# An antibody Fv against a Mesorhizobium CSD domain-containing protein

The binder covers a face of the target where β-strands display aromatic and aliphatic side chains, bordered by loops carrying charged residues. The target is a CSD domain-containing protein from an unclassified Mesorhizobium, possibly just one domain of it, and the binder is an antibody Fv. All structures and binding effects here are computed, not measured.

Target sequence: MLTGRIINFTGRFGFIDADGMHIYFRASDCRCAPYRGDLVRYDVDESGGRPRAINVRPVKSVAISEADRVFGRA

Starting Fv: VH: EVQLQQSGPELVKPGASVKMSCKASGYTIFYKEIHWVKQKPGQGLEWIGYINLNNGETKYNEKFKGKATLTSDKSSSTAYMELSSLASEDSAVYYCARLGSALAFDYWGQGTLVTVSA VL: NIMMTQSPSSLAVSAGEKVTMSCKSSQSLLDSESGGNILAWYQQKPGQSPKLLIYWASFHFSGVPDRFTGSGSGTDFTLTISSVQAEDLAVYYCHQNVRLSTFGGGTKLEIK

Structure prediction before any mutation:
């Protein structure tokens, strides 16, 4: 299970700090609104020649975030 | 912790070839590209090219085609660069560096000094 | 190739002073897909390998002191050191990787 903390988010993209490595993610690849300092889980997509985080979601609120996504606005 | 360990200094004669290595350790499976950078004494940085340690794909700065050849050994996480037909202008420190997710070089080797002397 | 021009080529300041250095590219470094500017700054201390300071114009790499600030977009970028320390003696390089990586010529920072 890959985890890290969101260190930057501009509204379109950001970076996750995973043990000193900074991993790019796009807003469109987040299940919930990302905030600086959030502990998140993610998968890695290597299809574009560089790794990027996809399927980004909170660690502590995974069940709540999934319910929010399924039943309403995230 | 990511580390890039490069082979030791080389003293070679004009016209010879040299092959240097860059061994990655602590390297995650997600970061596969090793880039090579030249720095002549007292001068700036010049990109040579890269190799993907996972699939062997290479790309070269046109200026270094025919001069540099990039290869790798996936089982040992080691990239190699061979410089051919060495001349005085090839005397430099050669760095290997890892390409990070941000498309910047987040970790660098210590450099390999190549000195071409008659 | 995308040309990278740094200025000044060198400067000397006293410890505690503010330093600003410029990096200009011949083409926009904005990656339209991501919306980020693919511009990095490296610090190379005497006898050492380069170290990544700033990526995507303004983001700090791990362990970079807050006195370093990257700014700019498109073709014009700036690295600022708000209060220079003795250990900041180095050459600073900008770098683009929108395509076929290129580096600026460097700005040498000396402490009087």
């Amino acid at each position: 299970m890959l985890t890290g903390r969101i260190i930057n988010f501009t509204g379109r993209f950001g970076f996750i700090d995973a043990d000193g490595m900074h991993i790019y993610f796009r807003a469109s690849d987040c299940r919930c609104a990302p905030y600086r300092g959030d502990l998140v889980r993610y998968d890695v997509d290597e299809s574009g020649g560089r790794p990027r985080a996809i399927n980004v979601r909170p660690v502590k609120s995974v069940a709540i975030s999934e319910a929010d996504r399924v039943f309403g606005r995230a | 912790e990511v580390q890039l360990q490069q082979s030791g200094p080389e003293l070679v004669k004009p016209g010879a070839s040299v092959k240097m290595s860059c061994k990655a350790s602590g390297y995650t499976i997600f970061y596969k590209e090793i880039h090579w950078v030249k720095q002549k004494p007292g001068q700036g940085l010049e990109w040579i090219g890269y190799i993907n340690l996972n699939n062997g794909e290479t790309k070269y700065n046109e200026k270094f085609k025919g001069k540099a050849t990039l290869t790798s050994d996936k089982s040992s996480s080691t990239a190699y660069m061979e410089l051919s037909s060495l001349a005085s202008e090839d005397s430099a420190v050669y760095y290997c560096a890892r390409l990070g997710s941000a498309l910047a070089f987040d970790y660098w080797g210590q450099g390999t000094l190549v000195t071409v002397s008659a | 190739n995308i040309m990278m021009t740094q200025s000044p080529s060198s400067l000397a300041v006293s410890a505690g002073e503010k330093v600003t250095m410029s990096c200009k590219s011949s083409q926009s470094l904005l990656d339209s897909e991501s919306g980020g500017n693919i511009l990095a700054w490296y610090q190379q201390k005497p006898g050492q390998s380069p170290k990544l300071l700033i990526y995507w114009a303004s983001f700090h790499f791990s362990g970079v002191p807050d006195r370093f600030t990257g700014s700019g977009s498109g073709t014009d970028f700036t690295l600022t050191i708000s209060s220079v320390q003795a250990e900041d003696l180095a050459v600073y390089y900008c770098h683009q990787n929108v395509r076929l990586s290129t580096f600026g010529g460097g700005t040498k920072l000396e402490i009087k």

Numbering is sequential along each chain. Residues marked heavy or light belong to the binder. Each mutant is made from the running best, initially the starting Fv, and compared with it.

## The CDR-L1 and CDR-H1 loops

Light Ser34Thr is expected to leave affinity for the target about the same. This CDR-L1 serine rests against target Tyr24, and threonine does likewise, its extra methyl finding no new partner. The starting Fv remains the running best.

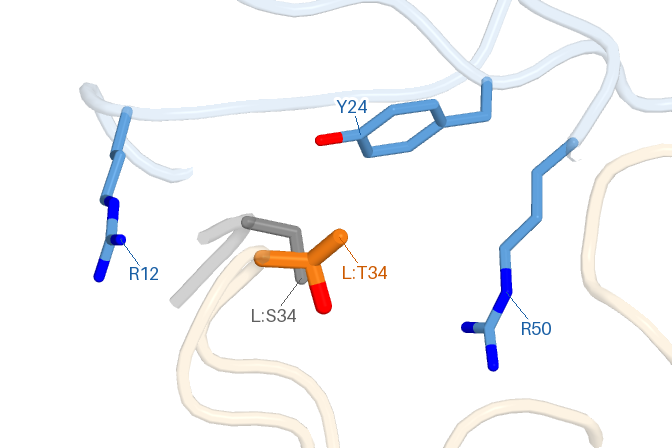
Light Ser34Thr near target Arg12, Tyr24 and Arg50, with the old side chain gray, the new one orange and target residues blue. In every panel, a dashed line is a polar contact in that particular model; the description keeps to bonds found in a majority of the models.

Mutant heavy Tyr31Gly shows greatly enhanced predicted binding and becomes the running best. The CDR-H1 tyrosine lies against target Met21 and Pro51, whereas glycine makes no steady contact. Next door, however, heavy Phe30 gains contact with target Glu46 and Arg52, and its backbone hydrogen-bonds to that glutamate. Removing the ring, or freeing the backbone, probably lets the loop settle better, outweighing some contacts lost elsewhere.

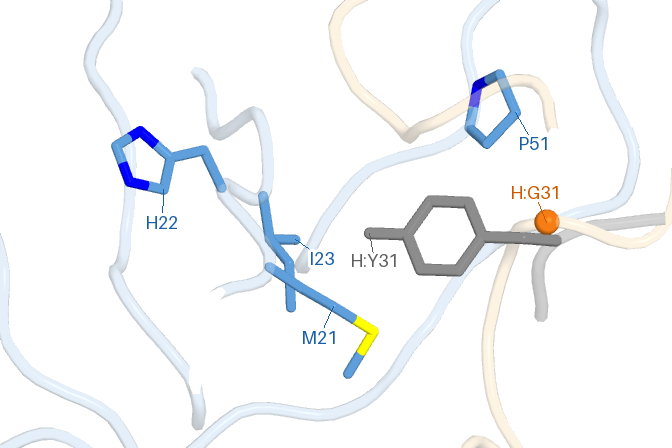
Heavy Tyr31Gly with target Met21, His22, Ile23 and Pro51.

## Around target His22

With light Tyr55Phe, the modelled binder appears to bind less tightly, so the tyrosine stays. The ring of this framework residue still meets target Phe15 and His22, but its hydrogen bond to the histidine is gone. Since only a hydroxyl has been removed, that bond is the likely source of the difference.

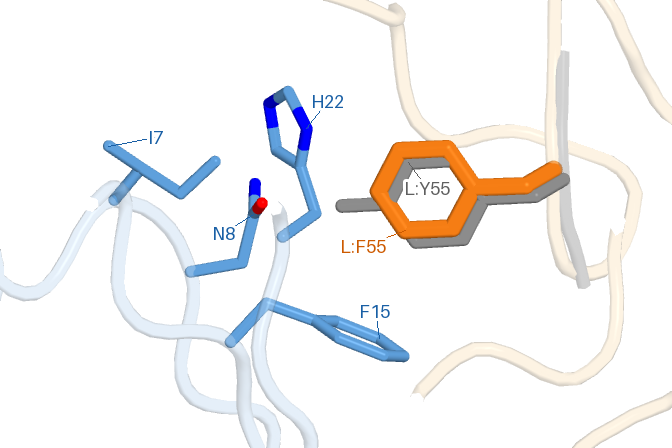
Light Tyr55Phe with target Ile7, Asn8, Phe15 and His22.

If light Phe61Ile were made, binding is predicted to be badly compromised, and it is not kept. Both side chains touch target His22 from CDR-L2. The visible losses are in the other chain: hydrogen bonds from the heavy Phe30 backbone to target Glu46, and from heavy Tyr107 to the target Gly20 backbone. The β-branched isoleucine may shift how the Fv sits, though the local contacts do not explain so large a drop.

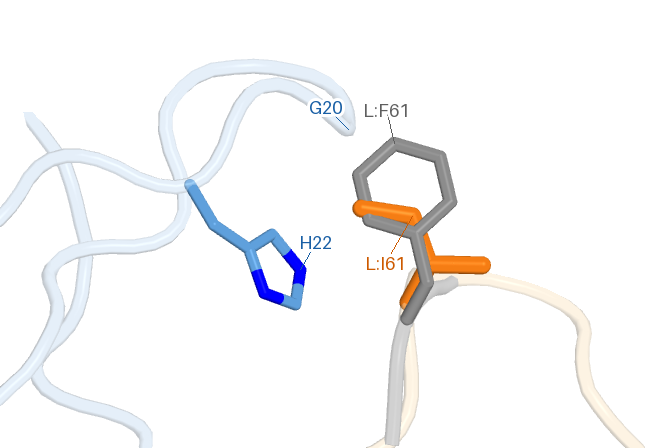
Light Phe61Ile beside target Gly20 and His22.

Light Ser62Thr is expected to leave affinity essentially intact. Threonine keeps a hydroxyl, preserves the serine's hydrogen bond to target His22 and adds one to the target Gly20 backbone. The addition brings no clear benefit, and serine is retained.

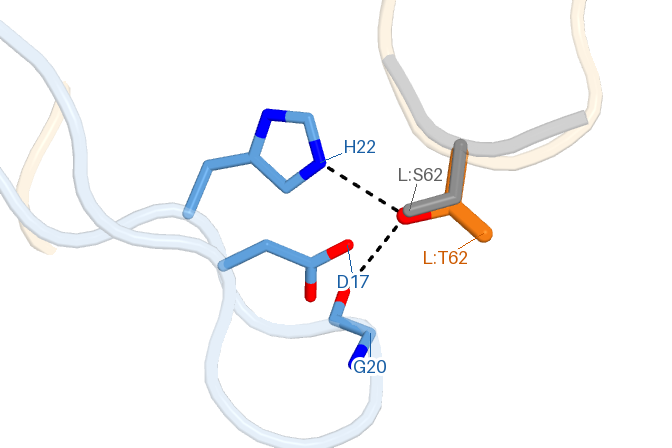
Light Ser62Thr with target Asp17, Gly20 and His22.

## The flanking loops and CDR-H3

Mutant light Gly35Val has diminished predicted binding and is set aside. Glycine only grazes target Arg12 and Phe13. Valine makes fuller contact with the arginine, but the light Ser32 backbone loses its hydrogen bond to that same residue. CDR-L1 may need glycine's small size or flexibility to present its backbone to the target.

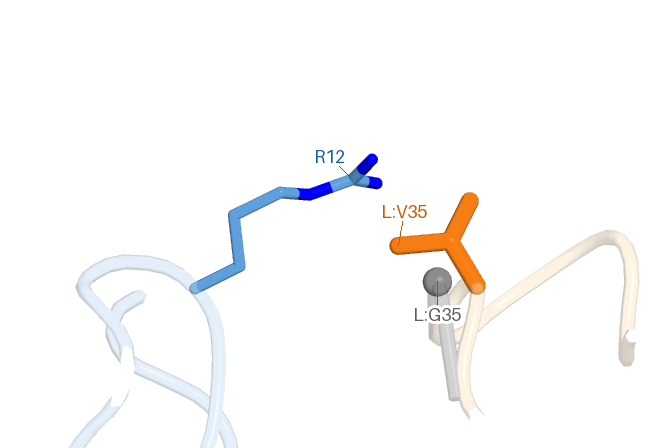
Light Gly35Val beside target Arg12.

With heavy Ile29Asn, the binder appears to bind less tightly in the model, so isoleucine stays. It occupies a hydrophobic patch formed by target Leu2, Met21 and Val44, whereas asparagine merely brushes target Leu2 and Glu46. Heavy Phe30 also loses its backbone bond to target Glu46 and its contact with target Arg52. Although other residues move onto target Met21, a polar amide seems a poor match for this patch.

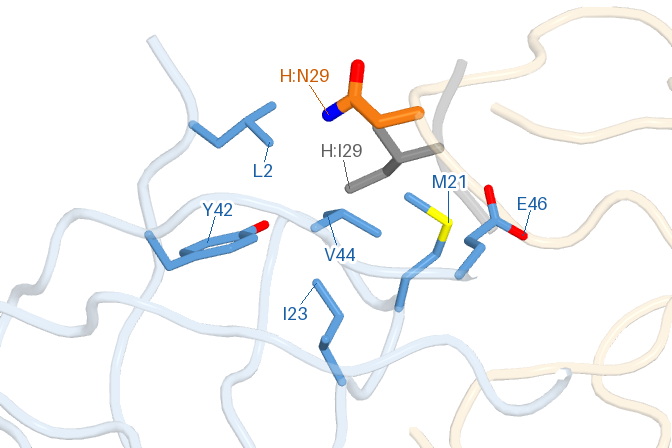
Heavy Ile29Asn among target Leu2, Met21, Ile23, Tyr42, Val44 and Glu46.

If heavy Ala102Ile were made, binding is predicted to improve, and this mutant becomes the running best, carrying heavy Gly31 with it. The CDR-H3 alanine reaches only target Phe15, while isoleucine spans target Phe15 and His22. Light Ser62 also closes on target Gly20 and hydrogen-bonds to its backbone. The larger hydrophobic side chain plausibly fills space that alanine leaves open.

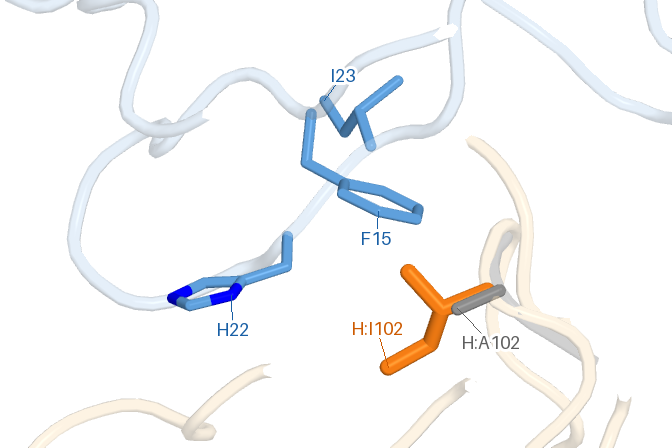
Heavy Ala102Ile with target Phe15, His22 and Ile23.

Heavy Ser101Asp is expected to lower affinity sharply and is not carried forward. Serine sits against target Ile23 and hydrogen-bonds to the backbone of target Tyr24 and Pro51. Aspartate gains a salt bridge and a backbone hydrogen bond with target Arg50, but gives up the bond to the proline. Meanwhile, heavy Phe30 lets go of target Glu46, and heavy Ile29 of target Leu2. A carboxylate is probably costly to bury here, and it cannot donate a hydrogen bond to a carbonyl as serine can.

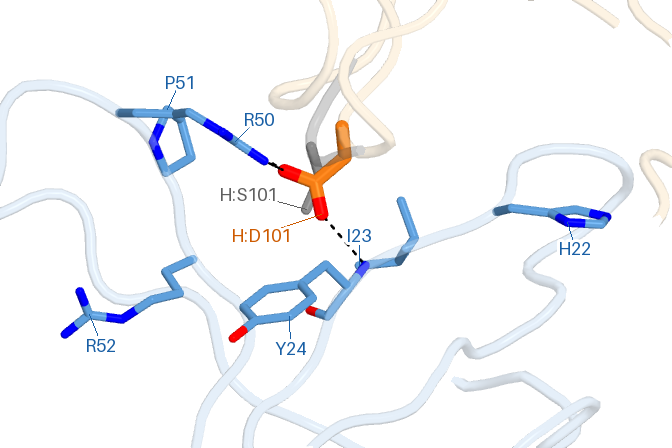
Heavy Ser101Asp with target Ile23, Tyr24, Arg50 and Pro51.

## The light chain along the arginines and aromatics

Mutant light Gly36Glu shows greatly diminished predicted binding, so glycine stays. Where glycine scarcely reaches target Phe13, glutamate lies against it and forms a salt bridge with target Arg12. However, the backbones of light Ser32 and Glu33 lose their hydrogen bonds to that arginine, and light Ser34 leaves target Tyr24. The new side chain seems to win its contacts by displacing the rest of the loop.

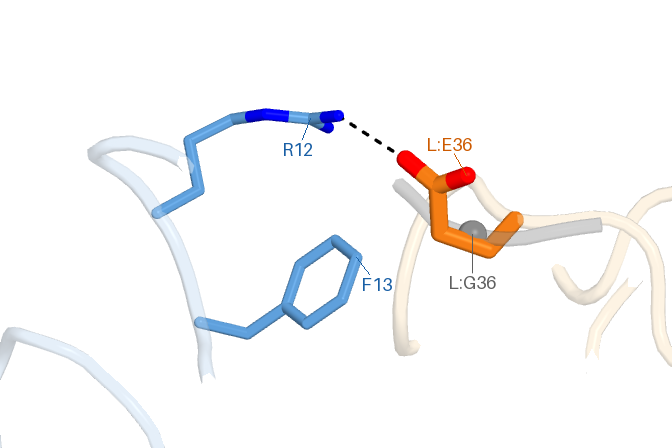
Light Gly36Glu with target Arg12 and Phe13.

With light Phe61Ser, the modelled binder appears to bind about as tightly, and the running best is unchanged. Serine retains little of the ring's contact with target His22, and light Ser62 loses its hydrogen bonds to target Gly20 and His22. A new bond from the light His60 backbone to target His22 may compensate. The ring is evidently dispensable, which suggests that isoleucine's penalty comes from its own shape.

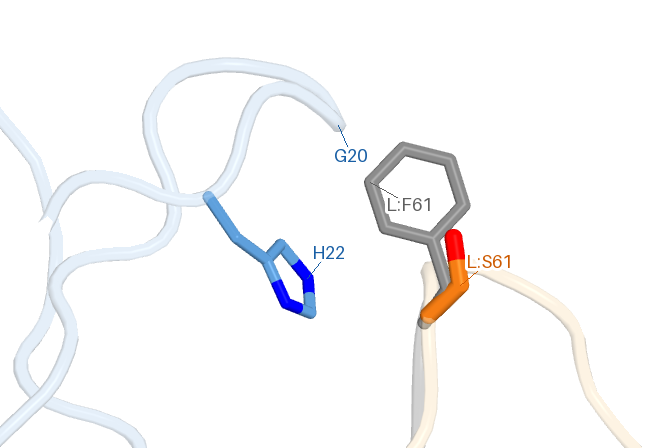
Light Phe61Ser beside target Gly20 and His22.

If light Glu33Asp were made, predicted binding would be largely untouched. The shorter acid keeps the salt bridges to target Arg26 and Arg50, along with the backbone hydrogen bond to target Arg12. Long, flexible arginines can presumably accommodate either length. Glutamate is retained.

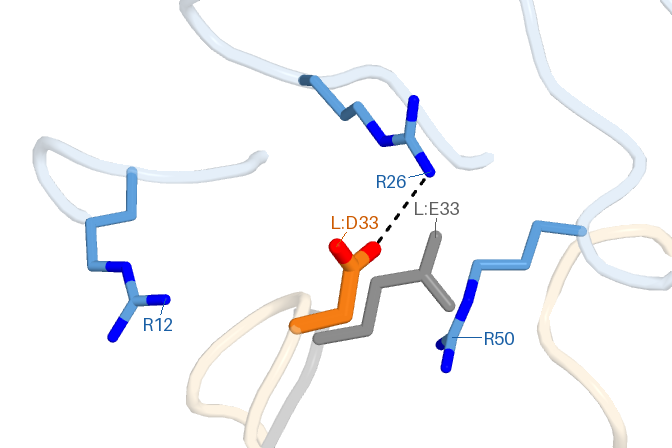
Light Glu33Asp among target Arg12, Arg26 and Arg50.

Light Trp56Phe is expected to leave affinity much as it is, and tryptophan stays. Either ring nestles against target Phe13, Phe15 and Tyr24, so the smaller aromatic seems sufficient. Nearby, light Glu33 and Ser34 lose backbone bonds to target Arg12, while light Ser34 gains one to target Tyr24, and light Glu33 and heavy Leu103 come against target Arg50. These exchanges apparently balance.

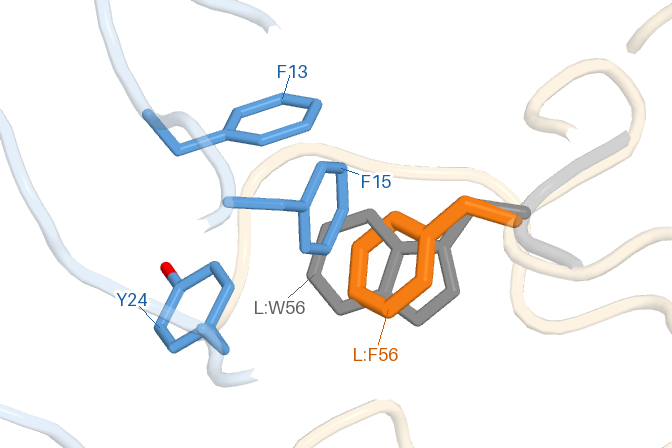
Light Trp56Phe against target Phe13, Phe15 and Tyr24.

## Heavy and light loops at the ends of the site

Mutant heavy Phe30Arg has greatly diminished predicted binding and is not kept. Phenylalanine fits among target Ile23, Val44, Glu46, Pro51 and Arg52, with its backbone bonded to the glutamate. Arginine only skims that glutamate and forms no salt bridge despite its opposite charge. Losing the ring's broad, mostly nonpolar contact is the likely cause.

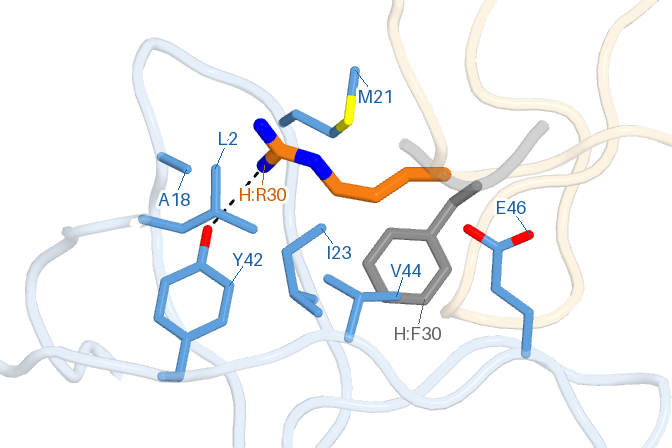
Heavy Phe30Arg near target Met21, Ile23, Val44 and Glu46.

With light Ser34Tyr, the binder appears to bind about as tightly in the model, so serine stays. Tyrosine still touches target Tyr24 and shifts its backbone hydrogen bond there from target Arg12. It also reaches target Arg50 and hydrogen-bonds to the target Gly49 backbone, but light Asp31 loses its salt bridge to target Arg50. As with threonine, added bulk brings no net gain.

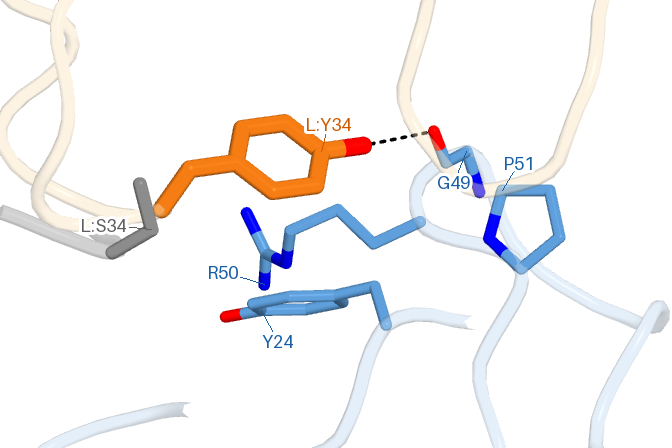
Light Ser34Tyr with target Tyr24, Gly49, Arg50 and Pro51.

If light Ser62Asn were made, predicted binding would be about the same, and the substitution is not adopted. Asparagine sits less snugly against target Gly20 but reproduces the serine's hydrogen bonds to that backbone and to target His22. Heavy Val2 and Tyr27 also meet target Met21, without evident benefit. An amide seems to serve here as well as a hydroxyl.

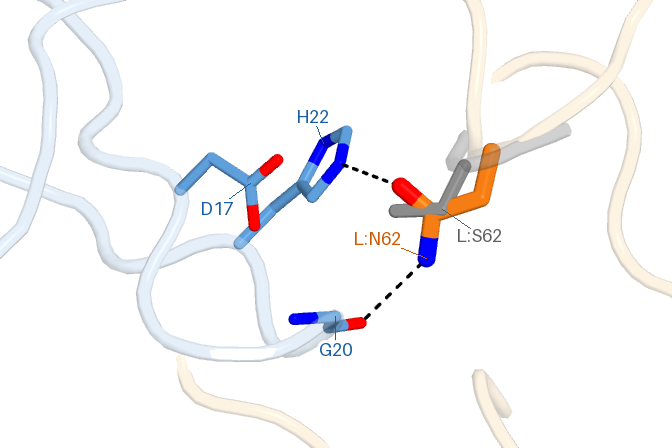
Light Ser62Asn with target Asp17, Gly20 and His22.

## The interface as a whole

The best design overall is heavy Tyr31Gly + Ala102Ile, with the light chain unchanged. Its predicted binding is far better than that of the starting Fv, and its interface is modelled with confidence.

Final Fv: VH: EVQLQQSGPELVKPGASVKMSCKASGYTIFGKEIHWVKQKPGQGLEWIGYINLNNGETKYNEKFKGKATLTSDKSSSTAYMELSSLASEDSAVYYCARLGSILAFDYWGQGTLVTVSA VL: NIMMTQSPSSLAVSAGEKVTMSCKSSQSLLDSESGGNILAWYQQKPGQSPKLLIYWASFHFSGVPDRFTGSGSGTDFTLTISSVQAEDLAVYYCHQNVRLSTFGGGTKLEIK

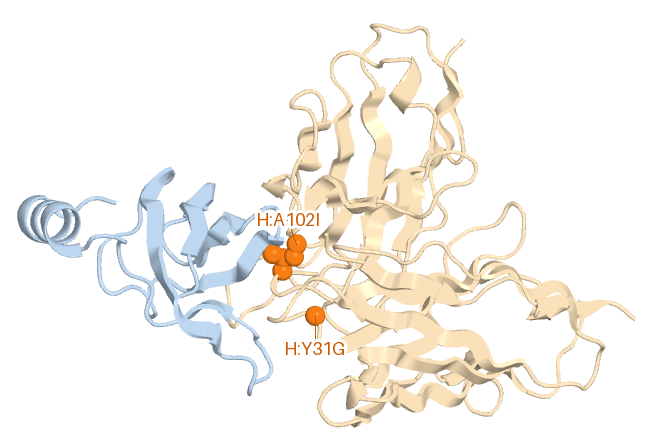
The whole final complex, with the target pale blue, the binder pale orange and side chains that differ from the start as orange spheres.

The predictions favor hydrophobic side chains at heavy 29 and 30, covering target Leu2, Ile23, Val44 and Pro51, followed by glycine rather than tyrosine at heavy 31. In CDR-H3, they favor a small, neutral hydrogen-bonding serine at heavy 101 and isoleucine at heavy 102, against target Phe15 and His22.

In the light chain, they favor Tyr55 with its hydroxyl facing target His22, and glycines at 35 and 36 beside target Arg12. Either acid suits light 33, between target Arg26 and Arg50, and tryptophan or phenylalanine suits light 56, against the target's aromatic cluster. Light 34 accepts serine, threonine or tyrosine, and light 62 serine, threonine or asparagine.

The predictions argue against isoleucine at light 61, polar replacements in the CDR-H1 hydrophobic pair, and side chains that crowd the CDR-L1 glycines. They also disfavor acids at heavy 101 or light 36, where a new salt bridge to a target arginine comes at the expense of the surrounding fit.